# Mutating a minibinder against an iron transport ATP-binding protein

The binder covers a surface where exposed hydrophobic side chains lie beside charged and polar ones, spread over helices, strands and loops. The target is the ATP-binding protein of an iron complex transport system from unclassified Oscillospiraceae, possibly just one domain of it. All structures and outcomes here are computational predictions, untested by experiment.

Target sequence: MSDLIVKDISVSYGPKIVVDSFSHTFEEGKIHAVMGPNGCGKTTLIKKIVEQYSGKGQIAYVPQETFGNIALSVYDVVGLGRYDKSRFFTGLTSNDKDLVGKAISDMELQGLESRIYDTLSGGEKQRTMIARALAQDTPWTILDEPSSSLDVRHTVLTMKILDRLCREEGKSFIVVLHDINTAASFADSFILMKDGKKVDASSSLTGEVLSSVFESHFEKVLTTDGKSFFYPSL

Starting binder, 85 residues: GKEKIPKKIKKLFEELFDEGVDLMKKTKTLEEYQEKLEELFKKAIKDNPGDISPKEYKEGFALLFFFLLLLFAEYSFLNSDDDDD

Predicted structure:
């Protein structure tokens, strides 16, 4: 595995500059949070990264779309991570089945393998989609707001799983997160964007940087066990 | 199993894949794509009576159908005009 290197990404739609000379090296084995106010270029940046590395065995993208009317088991859905056009008719190899089983276990879907996808809770459906991406067996996985429509319990579970995969298996994640405190709690690296530019990239967040980027006063507070929490203040 | 897939079924899957990819260029939403893809698959079943069993539909065609939906989701994401949320 190696770092993901992005050099000089610039994107314009007509006269509007959306991403302006973005460069960054994402260190392997970490959760990288890409953050910034709405309209700062986060989504466009992720599109360019996915486009540049798609189909090369380097990244797996986790779509945000909700799928209905799917009469496939969890096992079959996760198994789709092993297929491409050329392999569709060869079936799953022994190695493919091992990767599928591992991805299901990693995402805490044990016992649900035979369940029909449509019968799952929203959180279980999302973990199934992440498992499908993990079954692709790529060094990098990219998620855009993976829990934005789900409750706090599901968000915490998902981020704990990603953290474990980084620490124990050397997996690498880029996650677009809108919730500052979710990022502060679970990410290892913070890439802050404003007006199409990278404004900061650090292993920690500060109230000063957050206040500048989001144009609101933020204060860092320590929990009783020493973890950082950020709240907007007057 | 290790059973050889009949050439006719393999060709049909390949044609459905290629037609499914071509359809992506002509649709804007997942809902629209899914509806048109359903029509495409229904036509394939109608045009090949007796070649596609209920089991093969549940195993092969259902897998291909959802694979194309996932591929469309990525295609649509990459080609959208959305800036940022």
């Amino acid at each position: 595995m190696s770092d993901l290197i992005v050099k000089d990404i610039s994107v314009s739609y007509g006269p509007k500059i959306v991403v302006d000379s973005f460069s960054h090296t994402f260190e392997e084995g970490k959760i990288h949070a890409v953050m910034g106010p709405n309209g700062c270029g986060k989504t466009t940046l992720i599109k360019k990264i996915v486009e540049q590395y798609s189909g090369k065995g380097q990244i797996a993208y986790v779509p945000q779309e909700t799928f209905g009317n799917i009469a496939l088991s969890v096992y079959d859905v996760v198994g789709l991570g092993r297929y491409d056009k050329s392999r569709f008719f060869t079936g799953l190899t022994s190695n493919d089945k091992d990767l599928v089983g591992k991805a299901i276990s990693d995402m805490e879907l044990q016992g649900l393998e035979s369940r029909i996808y449509d019968t799952l809770s929203g959180g279980e459906k999302q973990r199934t989609m992440i498992a499908r991406a993990l079954a692709q067996d790529t060094p990098w996985t990219i998620l855009d707001e993976p829990s934005s429509s789900l409750d706090v319990r599901h968000t915490v579970l998902t981020m704990k799983i990603l953290d474990r995969l980084c620490r124990e298996e050397g997996k690498s994640f880029i996650v677009v997160l809108h919730d500052i405190n979710t990022a502060a709690s679970f990410a290892d690296s913070f890439i802050l964007m404003k007006d199409g530019k990278k404004v900061d990239a650090s292993s920690s967040l500060t109230g000063e940087v957050l206040s500048s980027v989001f144009e609101s006063h933020f204060e860092k507070v320590l929990t009783t066990d020493g973890k950082s929490f950020f709240y907007p203040s007057l | 199993g290790k059973e050889k897939i009949p050439k006719k079924i393999k060709k049909l899957f390949e044609e459905l894949f290629d037609e499914g990819v071509d359809l992506m260029k002509k649709t804007k939403t997942l809902e629209e794509y899914q509806e048109k893809l359903e029509e495409l698959f229904k036509k394939a079943i109608k045009d090949n009576p007796g070649d596609i069993s209920p089991k093969e539909y549940k195993e092969g065609f259902a897998l291909l159908f959802f694979f194309l939906l996932l591929l469309f989701a990525e295609y649509s994401f990459l080609n959208s005009d959305d800036d940022d949320d």

The binder has three helices and an acidic tail. Helix 1 lies against target K85 and F89, and helix 2 meets the target loop at E65, F67 and G68. Helix 3 runs from target F88, past L80 and F67, to K47 and Y61, and the tail reaches target T43. Mutations always refer to the binder. Each trial is built on and compared with the incumbent, the best design so far.

## Trial 1

D18S/L70Q/L78Y/D83R ranks far worse than the starting design. No reliable pose emerges, so only the old contacts can be described. Binder D18 forms a salt bridge with target K85, L70 sits against target F67, L80 and R132, L78 against target K47, V50 and E51, and D83 against target V18. Removing a charge pair while making a hydrophobic contact polar is plausibly costly, but the effects cannot be separated.

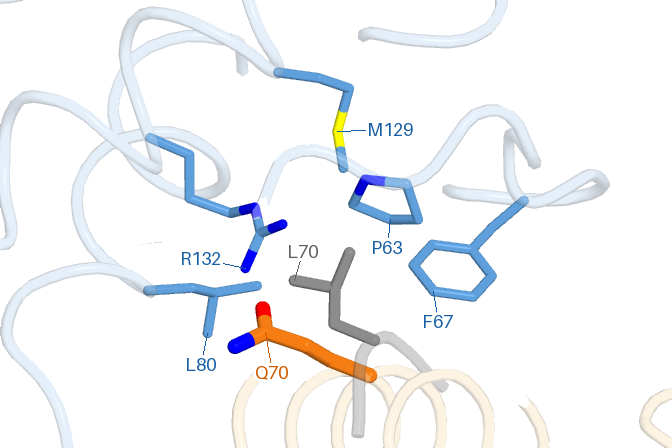
L70Q near target F67, L80 and R132, with the old side chain gray, the new one orange and target residues blue. Only one of the repeated predictions is pictured each time, with dashes for its possible hydrogen bonds; the discussion ignores those that don't recur across predictions.

## Trial 2

Q34L/L63Y/F77Y/D85N is strongly disfavored by the calculation. Leucine cannot replace the hydrogen bond from binder Q34 to the backbone of target G68. The new tyrosines bond to target D76 and D144, but binder Y63 loses target L80 and Y77 loses target T43. Binder N85 also gives up a bond to target T43, and binder F66 leaves target F67. The added hydrogen bonds apparently do not repay these losses.

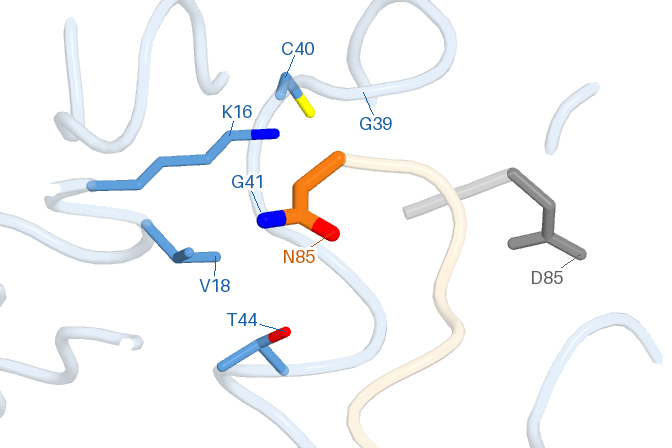
D85N near target G39, C40 and G41, with the old binder superimposed on the new pose.

## Trial 3

G60A/A62K/L64I/L70K is predicted to bind more weakly. Binder K70 keeps only target R132, losing F67 and L80, so a positive charge now neighbors another where leucine made hydrophobic contacts. That is a likely cost. Binder K62 gains a hydrogen bond to the backbone of target A71, while I64 stays on target F88 and A60 only grazes it.

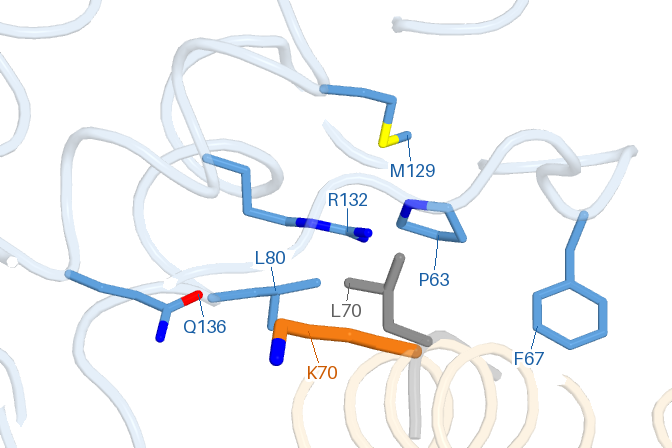
L70K beside target F67, L80, M129 and R132.

## Trial 4

I9A/F67Y ranks better and becomes the incumbent. Binder Y67 keeps the aromatic packing on target L80, Y83 and F88, though it drops D84. Position 9 makes no steady target contact before or after, yet helix 1 gains some: binder I5 forms a backbone hydrogen bond with target F88, and F13 reaches target K85. The smaller alanine may let the helix settle differently, but either mutation could be responsible.

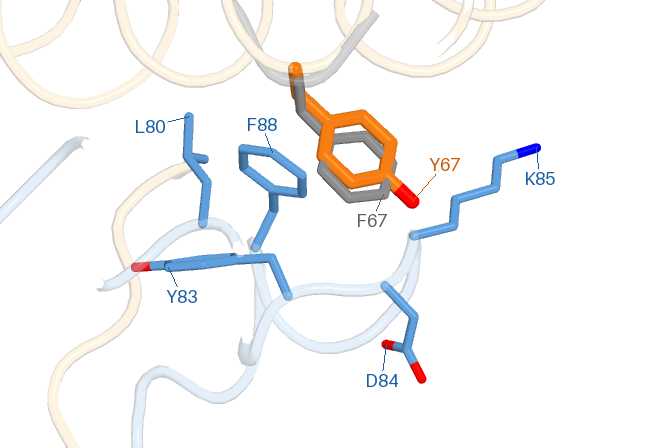
F67Y among target L80, Y83, D84 and F88.

## Trial 5

K2A/D83M leaves the ranking essentially unchanged, and the incumbent stays. Binder position 2 trades a glancing contact with target G91 for one with L92. In the tail, D83 has no steady partner in the incumbent, and M83 merely brushes target K16. Both positions seem too peripheral to matter much.

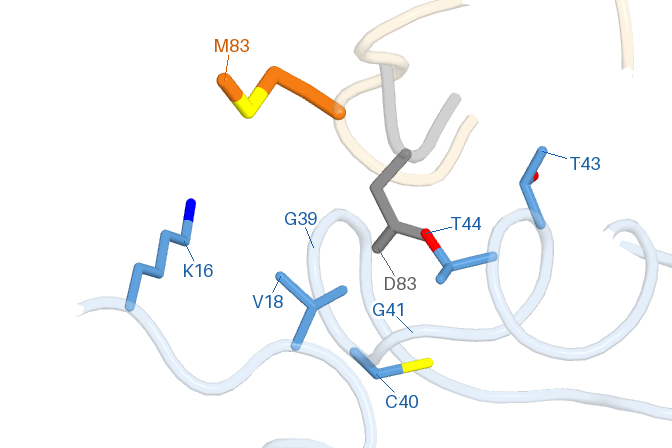
D83M near target K16, V18 and T43.

## Trial 6

L30H/E38D/L64F/L78V ranks about level with the incumbent and is not kept. Binder H30 holds target E65 but loses F67, and V78 holds target V50 and E51 but loses K47. Binder F64 rests on target F88 as leucine does, and D38 drops a faint contact with target N69. New packing by binder L63 on target Y83 and F88 may offset the losses.

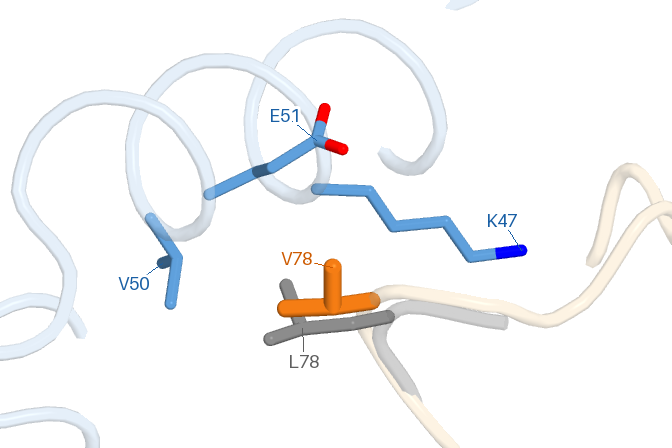
L78V beside target K47, V50 and E51.

## Trial 7

K10L/L30E/L64Y/E74D is predicted to destabilize the complex substantially. Binder E30 loses target E65 and F67, perhaps because a carboxylate suits neither an acidic nor an aromatic neighbor. Binder D74, one carbon shorter than glutamate, loses the hydrogen bond to target S54 and only skims Y61. Binder L10 stays on target F89 and Y64 adds it to F88, so positions 30 and 74 are the likelier causes.

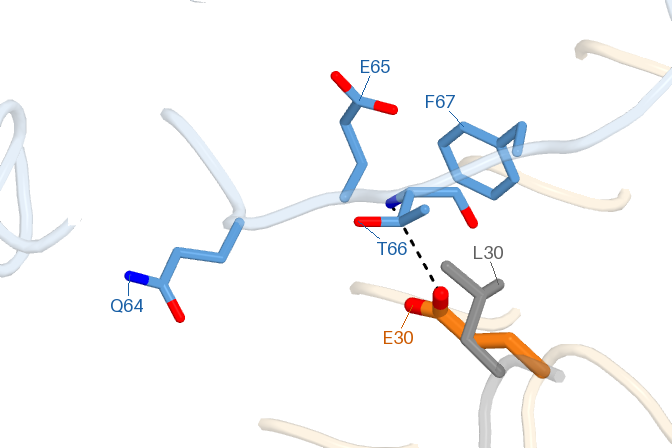
L30E near target E65, T66 and F67.

## Trial 8

With F17A/L64I/Y67W/L78Y, predicted binding is much weaker. Binder W67 leaves target L80 and Y83 for D84 and K85, keeping only F88, and Y78 makes none of leucine's steady contacts. Both rings may be too bulky for their sites. Binder A17 still touches target K85 and I64 target F88, but F13 loses both.

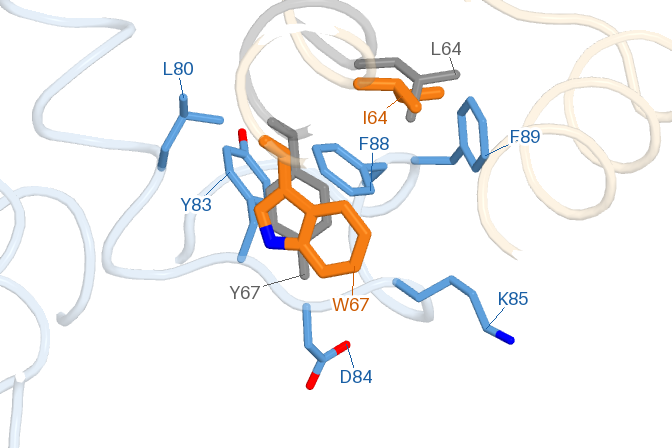
Y67W and L64I near target L80, Y83, K85 and F88.

## Trial 9

K2E/D85N is neither favored nor disfavored, so the incumbent remains. Binder position 2 stays at the fringe, near target G91, despite the charge reversal. Binder N85 replaces faint contacts with hydrogen bonds to target K42, T43 and D144, plus packing on H178. These bring no evident gain, possibly because a flexible chain end pays for them in lost mobility and hydration.

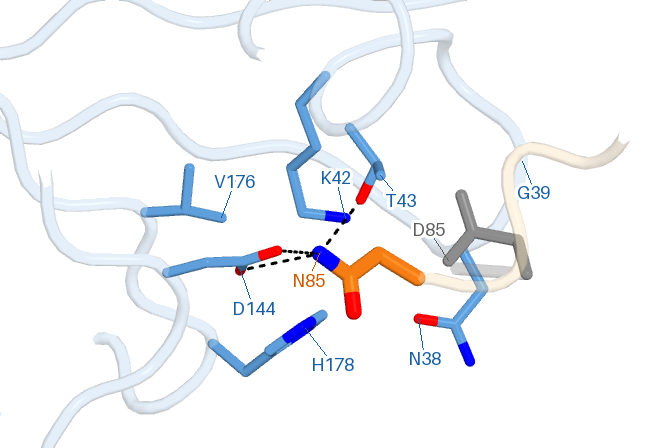
D85N among target K42, T43, D144 and H178.

## Trial 10

D82N/D85S makes no appreciable difference to predicted binding and is set aside. Binder N82 makes a backbone hydrogen bond to target K47, which aspartate only grazes in the incumbent. Binder S85 remains loosely placed near target N38, T43 and E145. The tail does not appear to need these two negative charges.

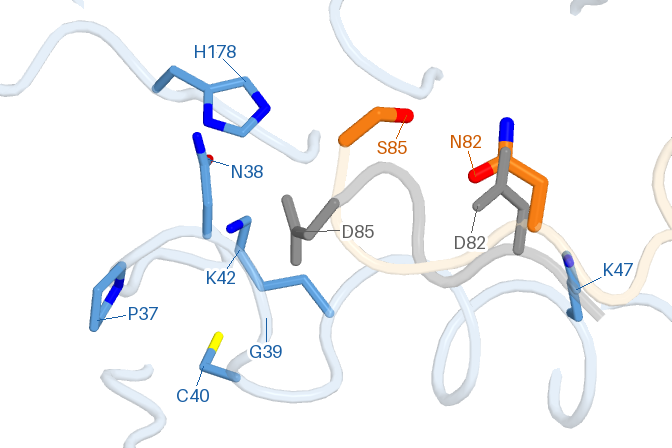
D85S and D82N near target N38, K42 and K47.

## Trial 11

F17H/D81H is disfavored by the calculation. Binder H17 still lies on target K85, and H81 gains packing on target Y13. However, binder F13 loses target K85 and F88, and I5 loses its backbone bond to target F88. The same losses accompany F17A in trial 8, suggesting that the phenylalanine helps seat helix 1.

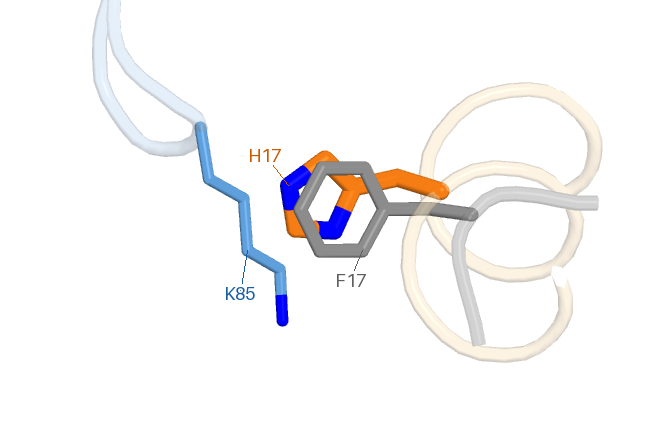
F17H beside target K85.

## Trial 12

P6R/E59H/G60I/L78I is predicted to bind more tightly and becomes the incumbent, retaining I9A/F67Y. Binder R6 packs on target F89 and hydrogen-bonds to its backbone, where proline hardly reaches. Binder H59 bonds to target D76, an acid that the former glutamate would tend to repel. Binder I60 adds hydrophobic bulk against target F88 and F89, and I78 keeps target V50 and E51 while releasing K47.

Binder A9 and Y57 also close on target F89 as I5 withdraws. Fuller enclosure of this aromatic loop is a plausible source of the gain, though no single mutation can be credited.

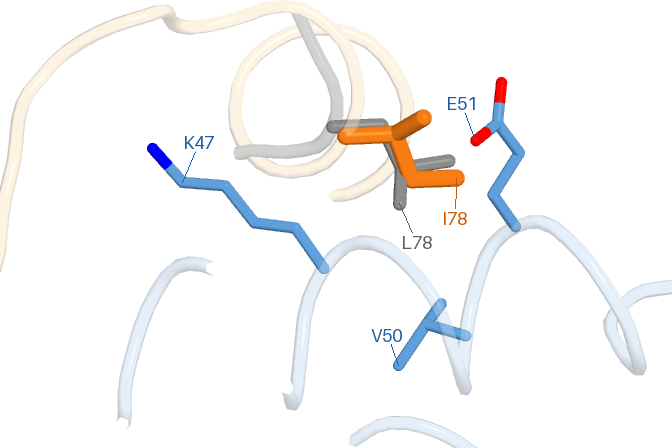
L78I beside target K47, V50 and E51.

## Trial 13

L30F/Q34M/I60F/D81P ranks below the new incumbent. Binder F30 preserves the contacts with target E65 and F67, but M34 loses the hydrogen bond to target G68, as L34 does in trial 2. Binder F60 loses target F89 and scarcely meets F88, suggesting that shape matters here as well as hydrophobicity. Binder P81 loosens the contact with target Y13.

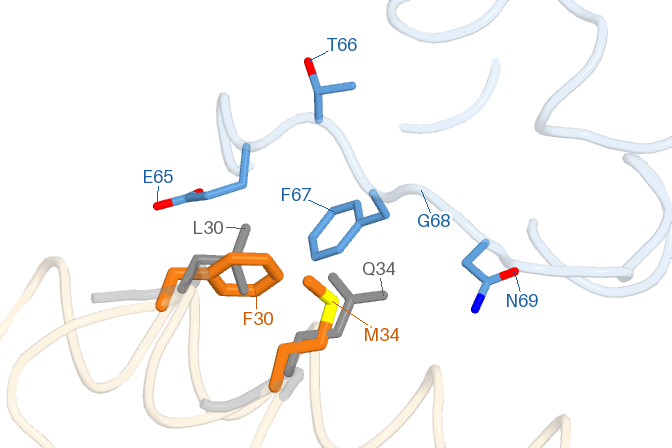
L30F and Q34M along target E65, F67 and G68.

## Trial 14

K10R/E14N/A62F/D85E ranks about the same and is not carried forward. Binder R10 stays on target F89, N14 settles against target K85, and F62 is as marginal to target L72 as alanine. Binder E85 forms a salt bridge with target K42, while D82 loses its backbone bond to target K47. Once more, rearranged tail contacts bring no net benefit.

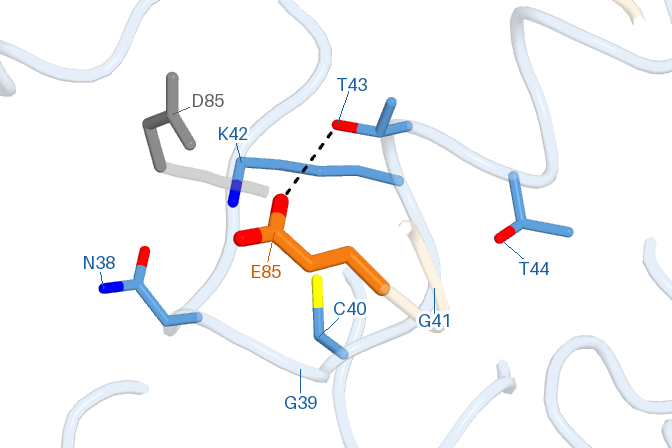
D85E near target N38, G39 and K42, with the old binder superimposed on the new pose.

## Trial 15

For F17Y/A73F/F77Y/D81Y, the calculation predicts a sharp loss of complex stability. Binder Y17 stays on target K85, F73 extends from target F67 to P63 and E65, and Y81 adds a hydrogen bond to target K16. Binder Y77 again bonds to target D144 but loses T43 and I46. Binder L70 also leaves target L80, and Y67 leaves target Y83. The larger side chains may be pushing helix 3 out of place.

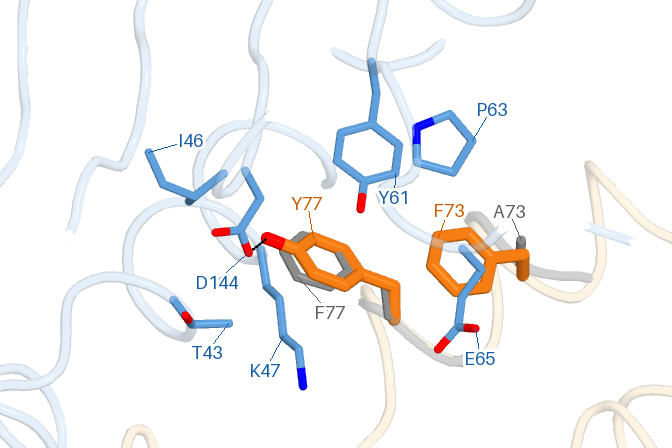
F77Y and A73F near target I46, Y61, P63 and D144.

## Trial 16

E31K/A73Q is predicted to destabilize the complex. Binder position 31 has no steady target contact with either charge. Binder Q73 keeps target F67 and adds P63, but L30 loses target E65, and the hydrogen bonds from binder Q34 to target G68 and from H59 to target D76 disappear. Together with trial 15, this suggests little room at position 73, although an indirect effect of E31K remains possible.

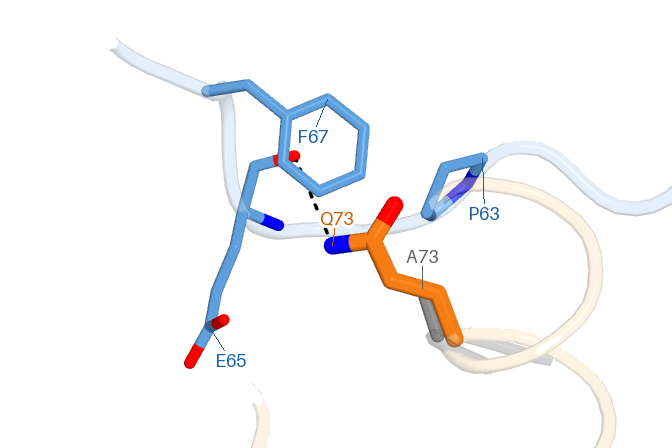
A73Q near target P63, E65 and F67.

## The resulting design

The best design comes from trial 12 and carries P6R/I9A/E59H/G60I/F67Y/L78I. It ranks better than the start, and its interface is predicted with confidence.

Final sequence: GKEKIRKKAKKLFEELFDEGVDLMKKTKTLEEYQEKLEELFKKAIKDNPGDISPKEYKHIFALLFFYLLLLFAEYSFINSDDDDD

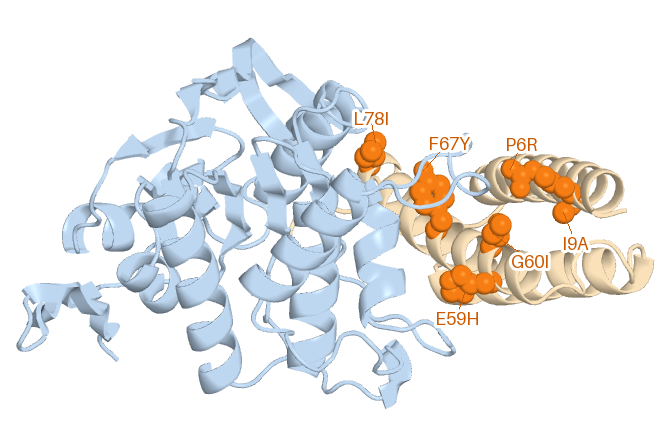
The final complex, with the target pale blue, the binder pale orange and side chains that differ from the start as orange spheres.

## What the target wants

The predictions favor a closely fitted hydrophobic face on helix 3. Binder L63, F66, Y67, L69 and L70 cover the patch formed by target F67, L72, L80, Y83 and M129, while binder F77 rests on target I46 and Y61. They also favor enclosing target F88 and F89 with binder R6, F13 and I60, keeping phenylalanine at binder position 17, and placing an aliphatic side chain at 78 against target V50.

The favored designs have polar partners around this core: binder D18 for target K85, Q34 for the target G68 backbone, H59 for target D76, and the full reach of E74 for target S54.

Because mutations come in groups, the cautions are inferences. The calculation disfavors designs with a polar or charged residue at binder position 70, an acid at 30, a hydrophobic residue at 34, a larger side chain at 73, tryptophan at 67, or tyrosine at 77 or 78. Position 2 and the last few tail residues appear tolerant, and new polar contacts in the tail bring no clear predicted gain.